Q: The target is the ribonuclease P protein component from Bdellovibrionales.

Target sequence: MESNAPFVLKRNSEFLELKKQGRRFWPTSWLLLNYRHRPEGSIRFGVTASRKVGSAVVRNKLKRWCREFFRDFAKSDRGYGVEINVIFKPIDRGFYKGLSHDEFLKALNRGIETLRKPVSPGRADPARDVSHAPDNSSGR

Starting minibinder: NEEEEEEFIEELLGGNPNSPLAKLERMVIKAYRELDRAIAKYGADSKEARRVFLKYYPKMPEDNAESFKDHYLDKLQ

A model of the two together, with the target as the first chain:
């Protein structure tokens, strides 16, 4: 439990190495994940939220939400290893102030599920799902 | 706005706005923006939203494609 607690990235060199060595993708239009898997296990995470993202109160809220998320994630999958920078894209002055915890969790959960799941041992395949994507008359 | 978005991408990627990676990030952001606009205007189950989805989905790397698909499917619920 406590021995698997997430480590918070602090040093600029750690962020630069992750930027150089890691992969990037967008779970949604305002959230970017820069990550690499850690074969030795454990969670290491950082948060990038510039002053353009919001006030110190807003930025600290986002950082707190990330800490809580990764603490819970580390408990749910003790062997999983990832180093990840959670990057909030500036939008407008009120966007993150108005962002609900549920909207945040939905985006971050989607991102983490994408990077931790093996694709298709008999499950949703992007090509197969596209072929079943609805037109406006039939599917949901 | 687009100017602030370009500044963000430049800062993120070290100042080369024409790199293949910068172009990819801009395309993905554009895809989400267009899809969300079509959903808001025509509904998630509209052919307009579906056309936007199919326009961008094949162009995305696997991680982005999976997330973009999940985003669209979530709106259909």
């Amino acid at each position: 439990m406590e021995s698997n607690a997430p480590f918070v990235l602090k040093r600029n060199s750690e962020f630069l190495e992750l930027k150089k060595q890691g992969r990037r993708f967008w779970p949604t239009s305002w959230l970017l994940l820069n990550y690499r898997h850690r074969p030795e296990g454990s969670i290491r995470f950082g948060v990038t939220a510039s002053r353009k993202v919001g006030s110190a109160v807003v930025r600290n809220k986002l950082k707190r939400w990330c800490r809580e998320f990764f603490r819970d994630f580390a408990k749910s999958d003790r062997g999983y290893g990832v180093e990840i920078n959670v990057i909030f894209k500036p939008i407008d002055r009120g966007f993150y102030k108005g962002l609900s915890h549920d909207e945040f969790l939905k985006a971050l959960n989607r991102g983490i599920e994408t990077l931790r799941k093996p694709v298709s041992p008999g499950r949703a395949d992007p090509a197969r799902d596209v072929s079943h994507a609805p037109d406006n008359s039939s599917g949901r | 706005n687009e100017e602030e978005e370009e500044e963000f991408i430049e800062e993120l990627l070290g100042g080369n706005p024409n790199s293949p990676l910068a172009k990819l990030e801009r395309m993905v952001i554009k895809a989400y923006r267009e899809l969300d606009r079509a959903i808001a205007k025509y509904g998630a189950d509209s052919k307009e939203a579906r056309r936007v989805f199919l326009k961008y989905y094949p162009k995305m790397p696997e991680d982005n494609a999976e997330s973009f698909k999940d985003h669209y499917l979530d709106k259909l619920q």

A: The structures and binding effects described here are predicted by a model, and none is an experimental result.

Q: The first round is L21E, in the binder's second helix, where Leu21 only grazes target Arg24. What happens?

A: The mutation is computed to be favorable, and this design becomes the incumbent. Glu21 also just brushes Arg24, and the binder settles into a different position. A negative charge near an arginine may help, but no salt bridge appears, so the contacts leave the gain unexplained.

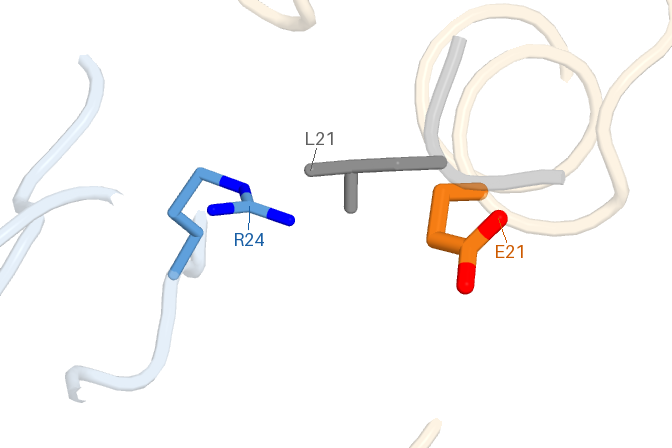
L21E beside target Arg24, with the old side chain in gray, the new one in orange and the target's residues in blue. Throughout, dashed lines are the polar contacts of just the one model drawn; the text goes by what most predictions agree on, which may be fewer bonds.

Q: In the same helix, Glu25 forms a salt bridge with target Arg24 and a hydrogen bond to target Trp26. What does E25V do?

A: It is computed to be unfavorable, so Glu25 stays. Valine rests against Trp26 but can make neither polar interaction. Binder Glu11 picks up a backbone hydrogen bond with target Lys19, and binder Leu12 meets Arg24, but these apparently cannot replace what the carboxylate supplies.

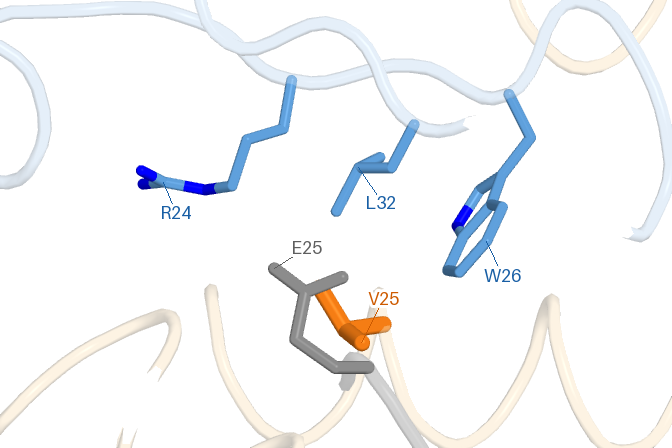
E25V with target Arg24, Trp26 and Leu32.

Q: Met60 lies in a binder loop and has no lasting contact with the target. How does M60L fare?

A: The computed effect is neutral, and the incumbent stands. Leu60 makes a backbone hydrogen bond with target Arg123, and binder Leu12 touches target Arg24, while binder Glu5 loses its salt bridge to target Lys89. These changes may simply offset one another.

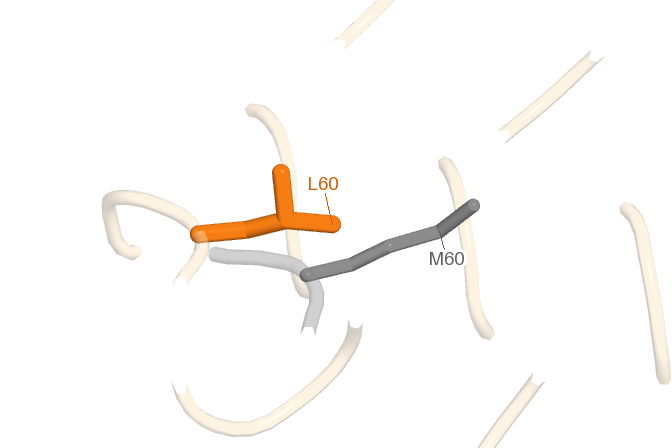
M60L, with no target residue near enough to be drawn.

Q: Back at Glu25, the partner of target Arg24 and Trp26, what about E25A?

A: This one is computed to be strongly unfavorable and is discarded. Alanine hardly reaches Trp26, and the binder moves on the target. Both substitutions remove the salt bridge and hydrogen bond, but valine keeps some packing against the tryptophan, which may be why alanine costs more.

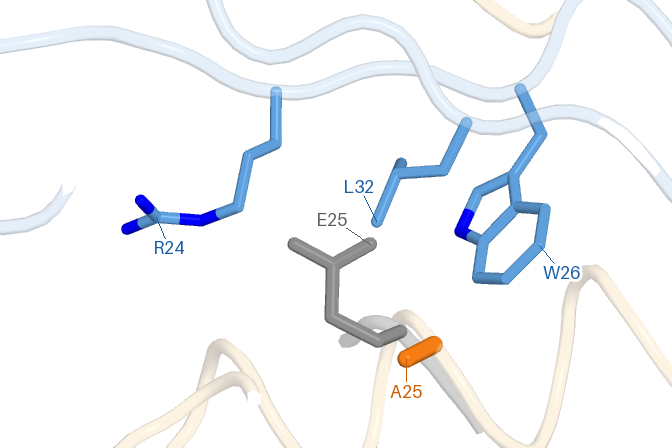
E25A with target Arg24, Trp26 and Leu32.

Q: Asp63, in the fourth helix, pairs with target Arg23, lies against target Phe25 and hydrogen-bonds to target Tyr35. What comes of D63E?

A: A new incumbent, as the change is computed to be favorable. Glu63 keeps all those interactions and also reaches target Thr114. Next door, binder Glu62 now contacts target Ser120 and hydrogen-bonds to its backbone. The extra methylene probably lets the same charge meet its partners while the helix fits more closely.

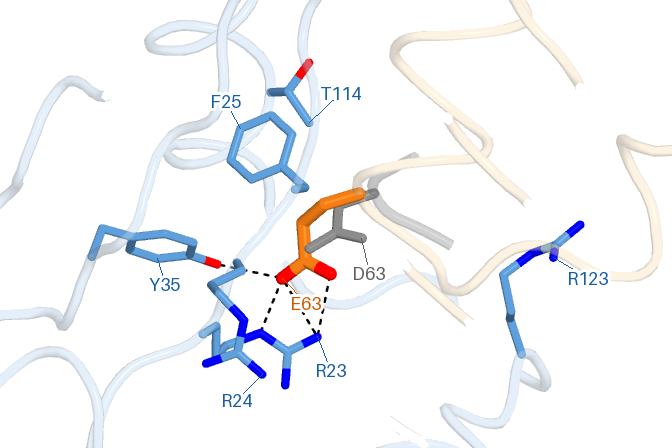
D63E with target Arg23, Arg24, Phe25, Tyr35, Thr114 and Arg123.

Q: Further along that helix, His71 makes only glancing contact with target Thr28 and Arg110. Does H71F change anything?

A: It is computed to make little difference and is not kept. Phenylalanine skims the same residues, and binder Glu62 gives up a hydrogen bond to target Ser120. The position seems too peripheral for a more hydrophobic ring to matter.

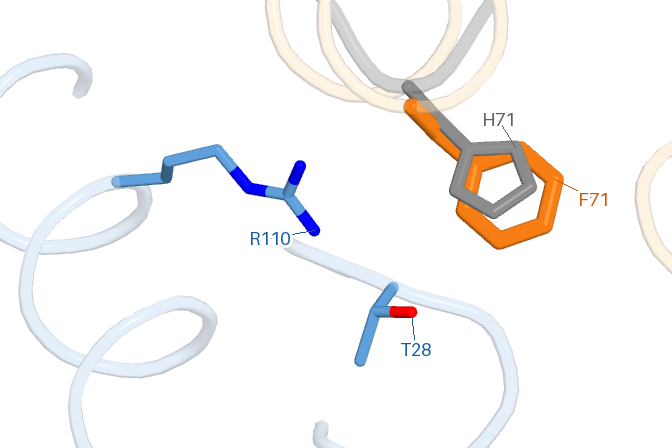
H71F with target Thr28 and Arg110.

Q: Tyr57, in the third helix, has just a faint contact with target Arg123. How does Y57D turn out?

A: The result is computed to be unfavorable, and the tyrosine remains. Aspartate finds no steady partner, and binder Glu62 loses its packing and hydrogen bonds with target Ser120. The effect may be indirect, with the large ring helping to hold this part of the binder in shape.

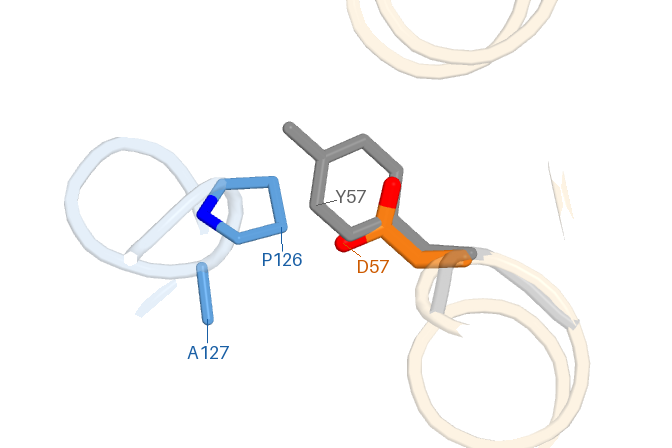
Y57D with target Pro126 and Ala127, the old binder laid onto the new pose.

Q: In the first helix, Leu12 sits against target Leu32. What follows from L12G?

A: That mutation is computed to be highly unfavorable, so the incumbent holds. Gly12 has no stable contact, and the binder is displaced. Its Ile9 now meets target Thr48, and its Leu24 and Glu25 lean on target Trp26, but its Glu5 and Glu7 lose their salt bridges to target Lys89 and Lys52. Glycine likely removes a hydrophobic anchor and may also loosen the helix.

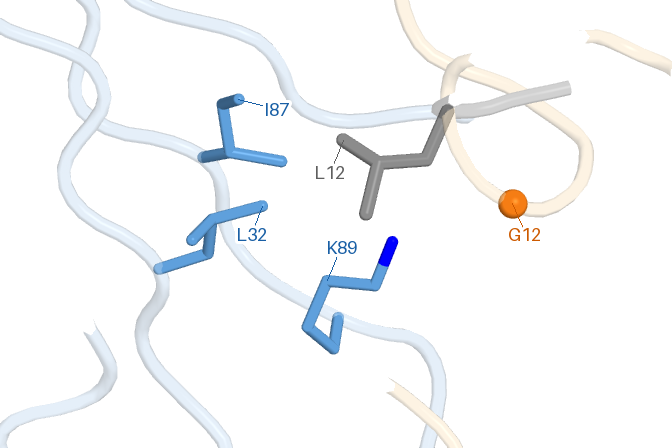
L12G with target Leu32, Ile87 and Lys89.

Q: And if that same leucine, next to target Leu32, undergoes L12F?

A: Phenylalanine is computed to be unfavorable, though less so than glycine, and is dropped. The ring lies against target Thr48 and Ile87 instead of Leu32, and the binder repositions. Some contacts form elsewhere, but binder Glu25 loses its hydrogen bond to target Trp26, and binder Ile29 parts from target Lys89. The site appears to need a hydrophobic side chain of about leucine's size.

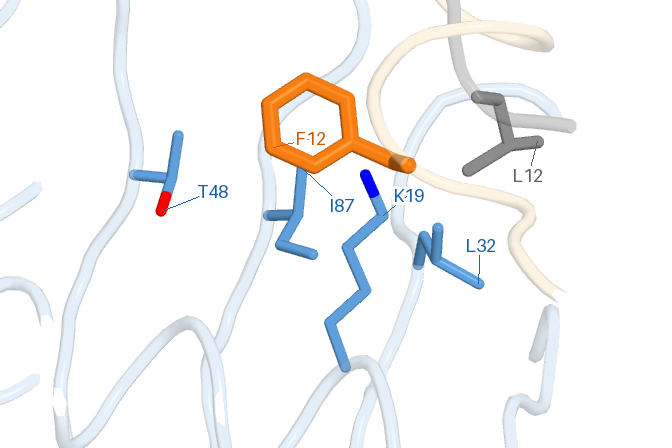
L12F with target Lys19, Leu32, Thr48 and Ile87.

Q: Ser67, in the fourth helix, nestles against target Pro27. What is the outcome of S67D?

A: It is computed to be severely unfavorable, and Ser67 is retained. The model cannot place this variant on the target with confidence, so there are no new contacts to interpret. One possibility is that a larger, charged side chain cannot fit beside the proline without shedding its bound water.

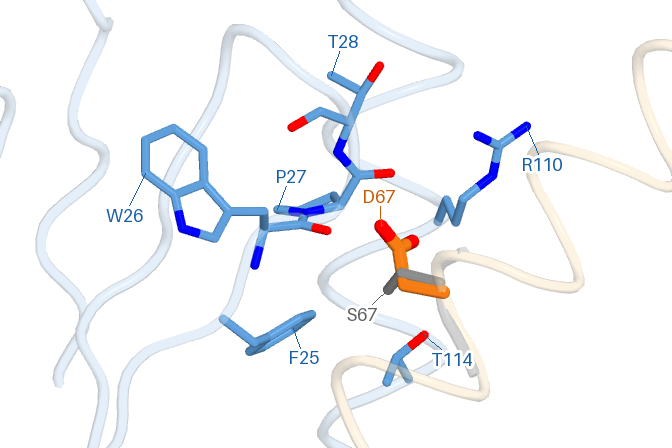
S67D laid onto the earlier design's pose, with target Phe25, Trp26, Pro27, Thr28, Arg110 and Thr114.

Q: Val28, in the second helix, touches target Trp26. How does V28F compare with the incumbent?

A: The swap is computed to be unfavorable and goes no further. Phe28 still contacts Trp26. Binder Phe8 gains target Leu32, binder Leu12 replaces its neighbor Leu13 against target Arg24, and binder Glu62 loses a hydrogen bond to target Ser120. The ring's bulk may nudge nearby residues without gaining a partner of its own.

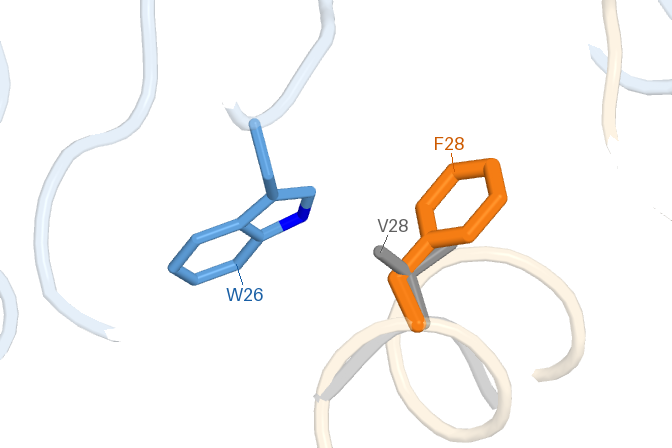
V28F with target Trp26.

Q: Glu62, in the fourth helix, contacts target Val119, Ser120 and Arg123, with hydrogen bonds to Ser120. What does E62L bring?

A: The exchange is computed to be neutral, so the glutamate stays. Leucine keeps Val119 and Arg123 but lets go of Ser120. Either those hydrogen bonds are worth little or nonpolar contact makes up for them. This also cautions against blaming earlier setbacks on their loss alone.

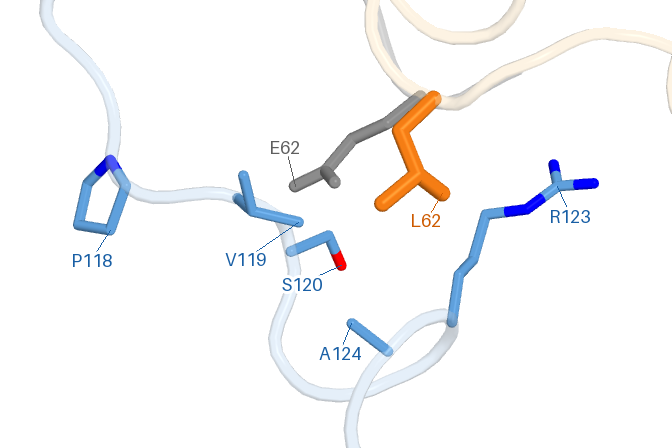
E62L with target Pro118, Val119, Ser120, Arg123 and Ala124.

Q: Glu5, in the first helix, lies alongside target Lys89 and forms a salt bridge with it. What about E5K?

A: Reversing the charge is computed to be unfavorable, and the incumbent is unchanged. Lys5 holds no consistent contact, and the binder sits differently. Its Glu6 engages target Ser50 and Arg51, but its Glu7 separates from target Lys52, and its Phe8 from target Trp26 and Ile87. Repulsion from Lys89 plausibly pushes the helix out of place.

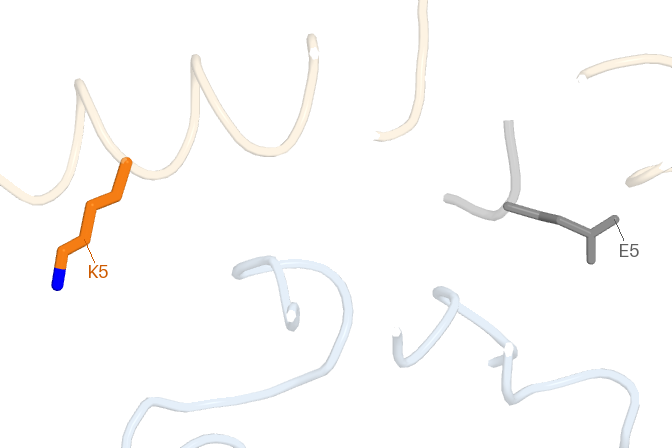
E5K with the old binder laid onto the new pose and no target residue near enough to be drawn.

Q: Phe8, in that same helix, is surrounded by target Trp26, Ile87, Lys89 and Pro90. How does F8L do?

A: It is computed to be unfavorable by a wide margin and is set aside. Leucine retains Trp26 and Lys89 but misses Ile87 and Pro90. New hydrogen bonds appear elsewhere, yet binder Glu25 loses its salt bridge to target Arg24. The broad aromatic ring probably fills this hollow in a way leucine cannot.

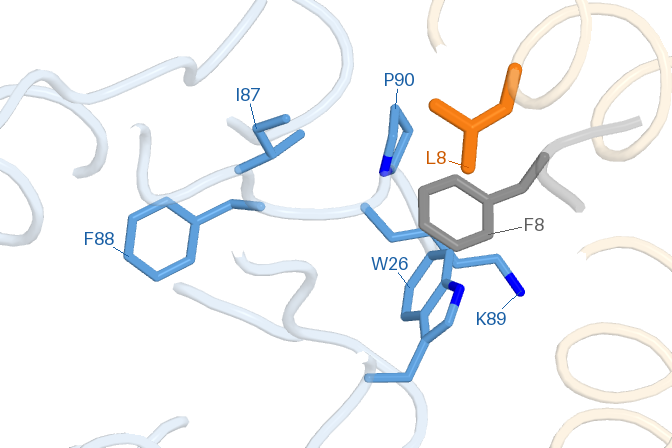
F8L with target Trp26, Ile87, Phe88, Lys89 and Pro90.

Q: Returning to Leu12 and its contact with target Leu32, what does L12I give?

A: The computed outcome is essentially unchanged, and leucine is kept. Isoleucine holds on to Leu32 and adds target Ile87. Binder Glu11 gains a backbone hydrogen bond with target Lys19, while binder Glu62 leaves target Val119. Taken with glycine and phenylalanine, this suggests that a medium-sized aliphatic side chain matters more than its exact branching.

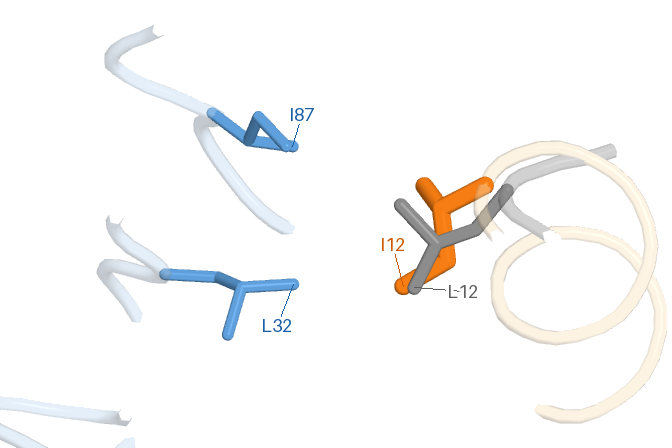
L12I with target Leu32 and Ile87.

Q: Tyr32, in the second helix, hydrogen-bonds to the backbone of target Trp26 and rests on target Thr28 and Ser29. What is the effect of Y32F?

A: Removing the hydroxyl is computed to be very unfavorable, so Tyr32 stays. The ring still covers Thr28 and Ser29, and binder Leu12 gains target Arg24, but the hydrogen bond is gone. With the ring's contacts preserved, that bond to the target's main chain is the likeliest explanation.

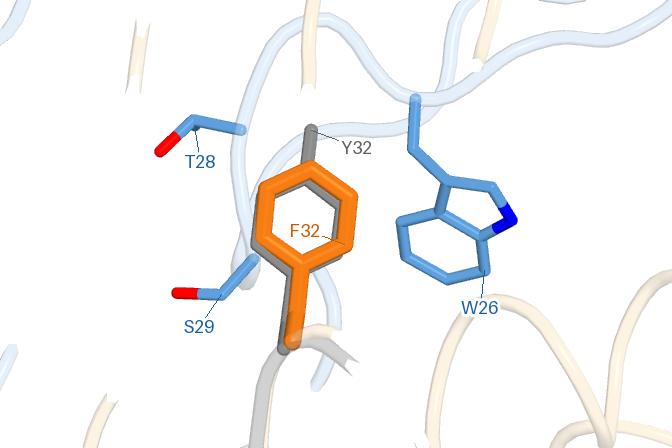
Y32F with target Trp26, Thr28 and Ser29, the old binder laid onto the new pose.

Q: One turn away, Ile29 contacts target Trp26 and Lys89. What happens with I29L?

A: This round's mutation is computed to be favorable and joins the incumbent. Leu29 keeps both partners and adds target Ser29, while binder Leu12 forms a backbone hydrogen bond with target Lys19. Leucine branches farther from the backbone, which may fit this surface better, and it generally suits helices more than isoleucine does.

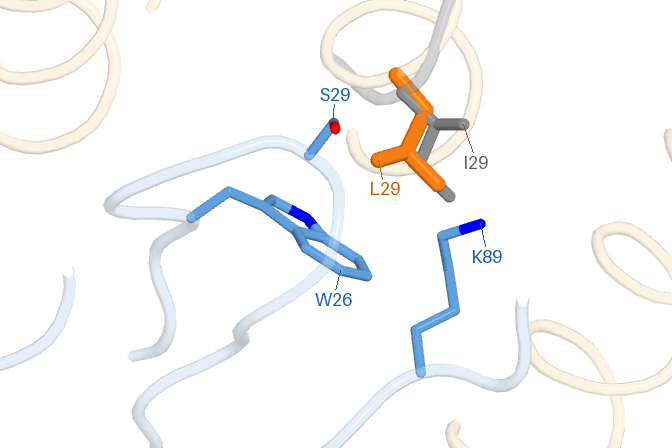
I29L with target Trp26, Ser29 and Lys89.

Q: Glu66, in the fourth helix, leans against target Thr114. How does E66D fare?

A: Shortening it is computed to be neutral, and the incumbent remains. Asp66 trades Thr114 for a salt bridge with target Lys117, and binder Glu62 loses touch with target Val119. An exposed salt bridge often adds little, since water competes for both charges.

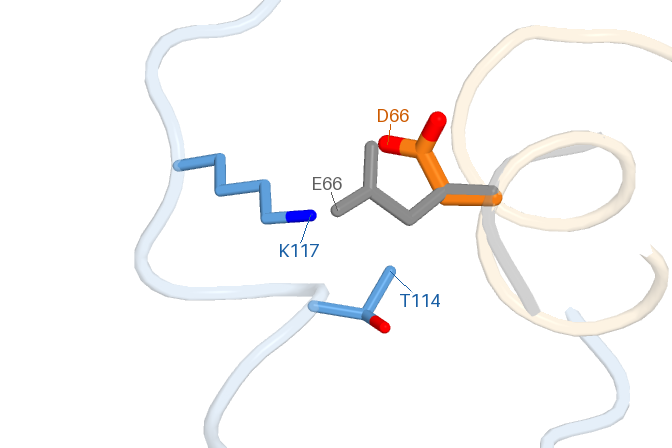
E66D with target Thr114 and Lys117, the old binder laid onto the new pose.

Q: Which design is best overall?

A: The one carrying L21E, D63E and I29L. Together they are computed to be strongly favorable relative to the start, and the predicted interface is a confident one.

Final sequence: NEEEEEEFIEELLGGNPNSPEAKLERMVLKAYRELDRAIAKYGADSKEARRVFLKYYPKMPEENAESFKDHYLDKLQ

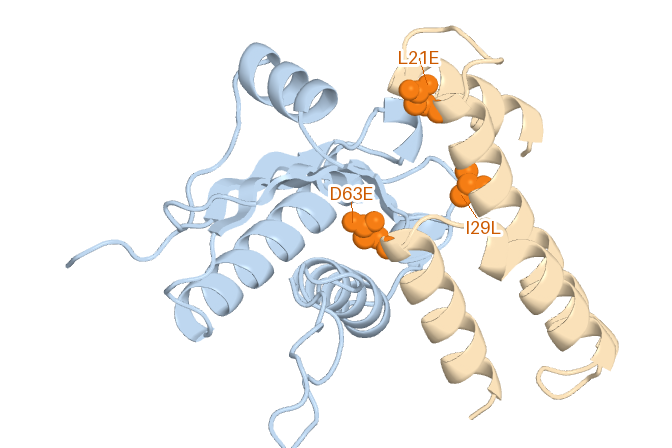
The final complex, with the target in pale blue, the binder in pale orange and the side chains that differ from the start as orange spheres.

Q: What does this target want from a binder?

A: The predictions favor a close hydrophobic fit around target Trp26 and its neighbors. On the binder, that means aromatic Phe8 reaching target Ile87 and Pro90, leucine or isoleucine at position 12 against target Leu32, compact Val28, and Leu29. They also favor Tyr32, whose hydroxyl bonds to the target's backbone, and small, uncharged Ser67 beside target Pro27.

Around this core, they favor acids facing the target's basic residues: binder Glu25 with target Arg24, Glu63 with target Arg23, and Glu5 with target Lys89. Binder Glu21 and Tyr57 are preferred for less clear reasons, while positions 60, 62, 66 and 71 tolerate the substitutions tried. The binder's Glu7, Asn64 and Asp74 also make polar contacts but are untested.

The changes predicted to weaken binding, and so to be avoided, are shrinking binder positions 8 or 12, putting a ring at 12 or 28, removing the carboxylate at 25 or the hydroxyl at 32, and placing lysine at 5 or aspartate at 57 or 67.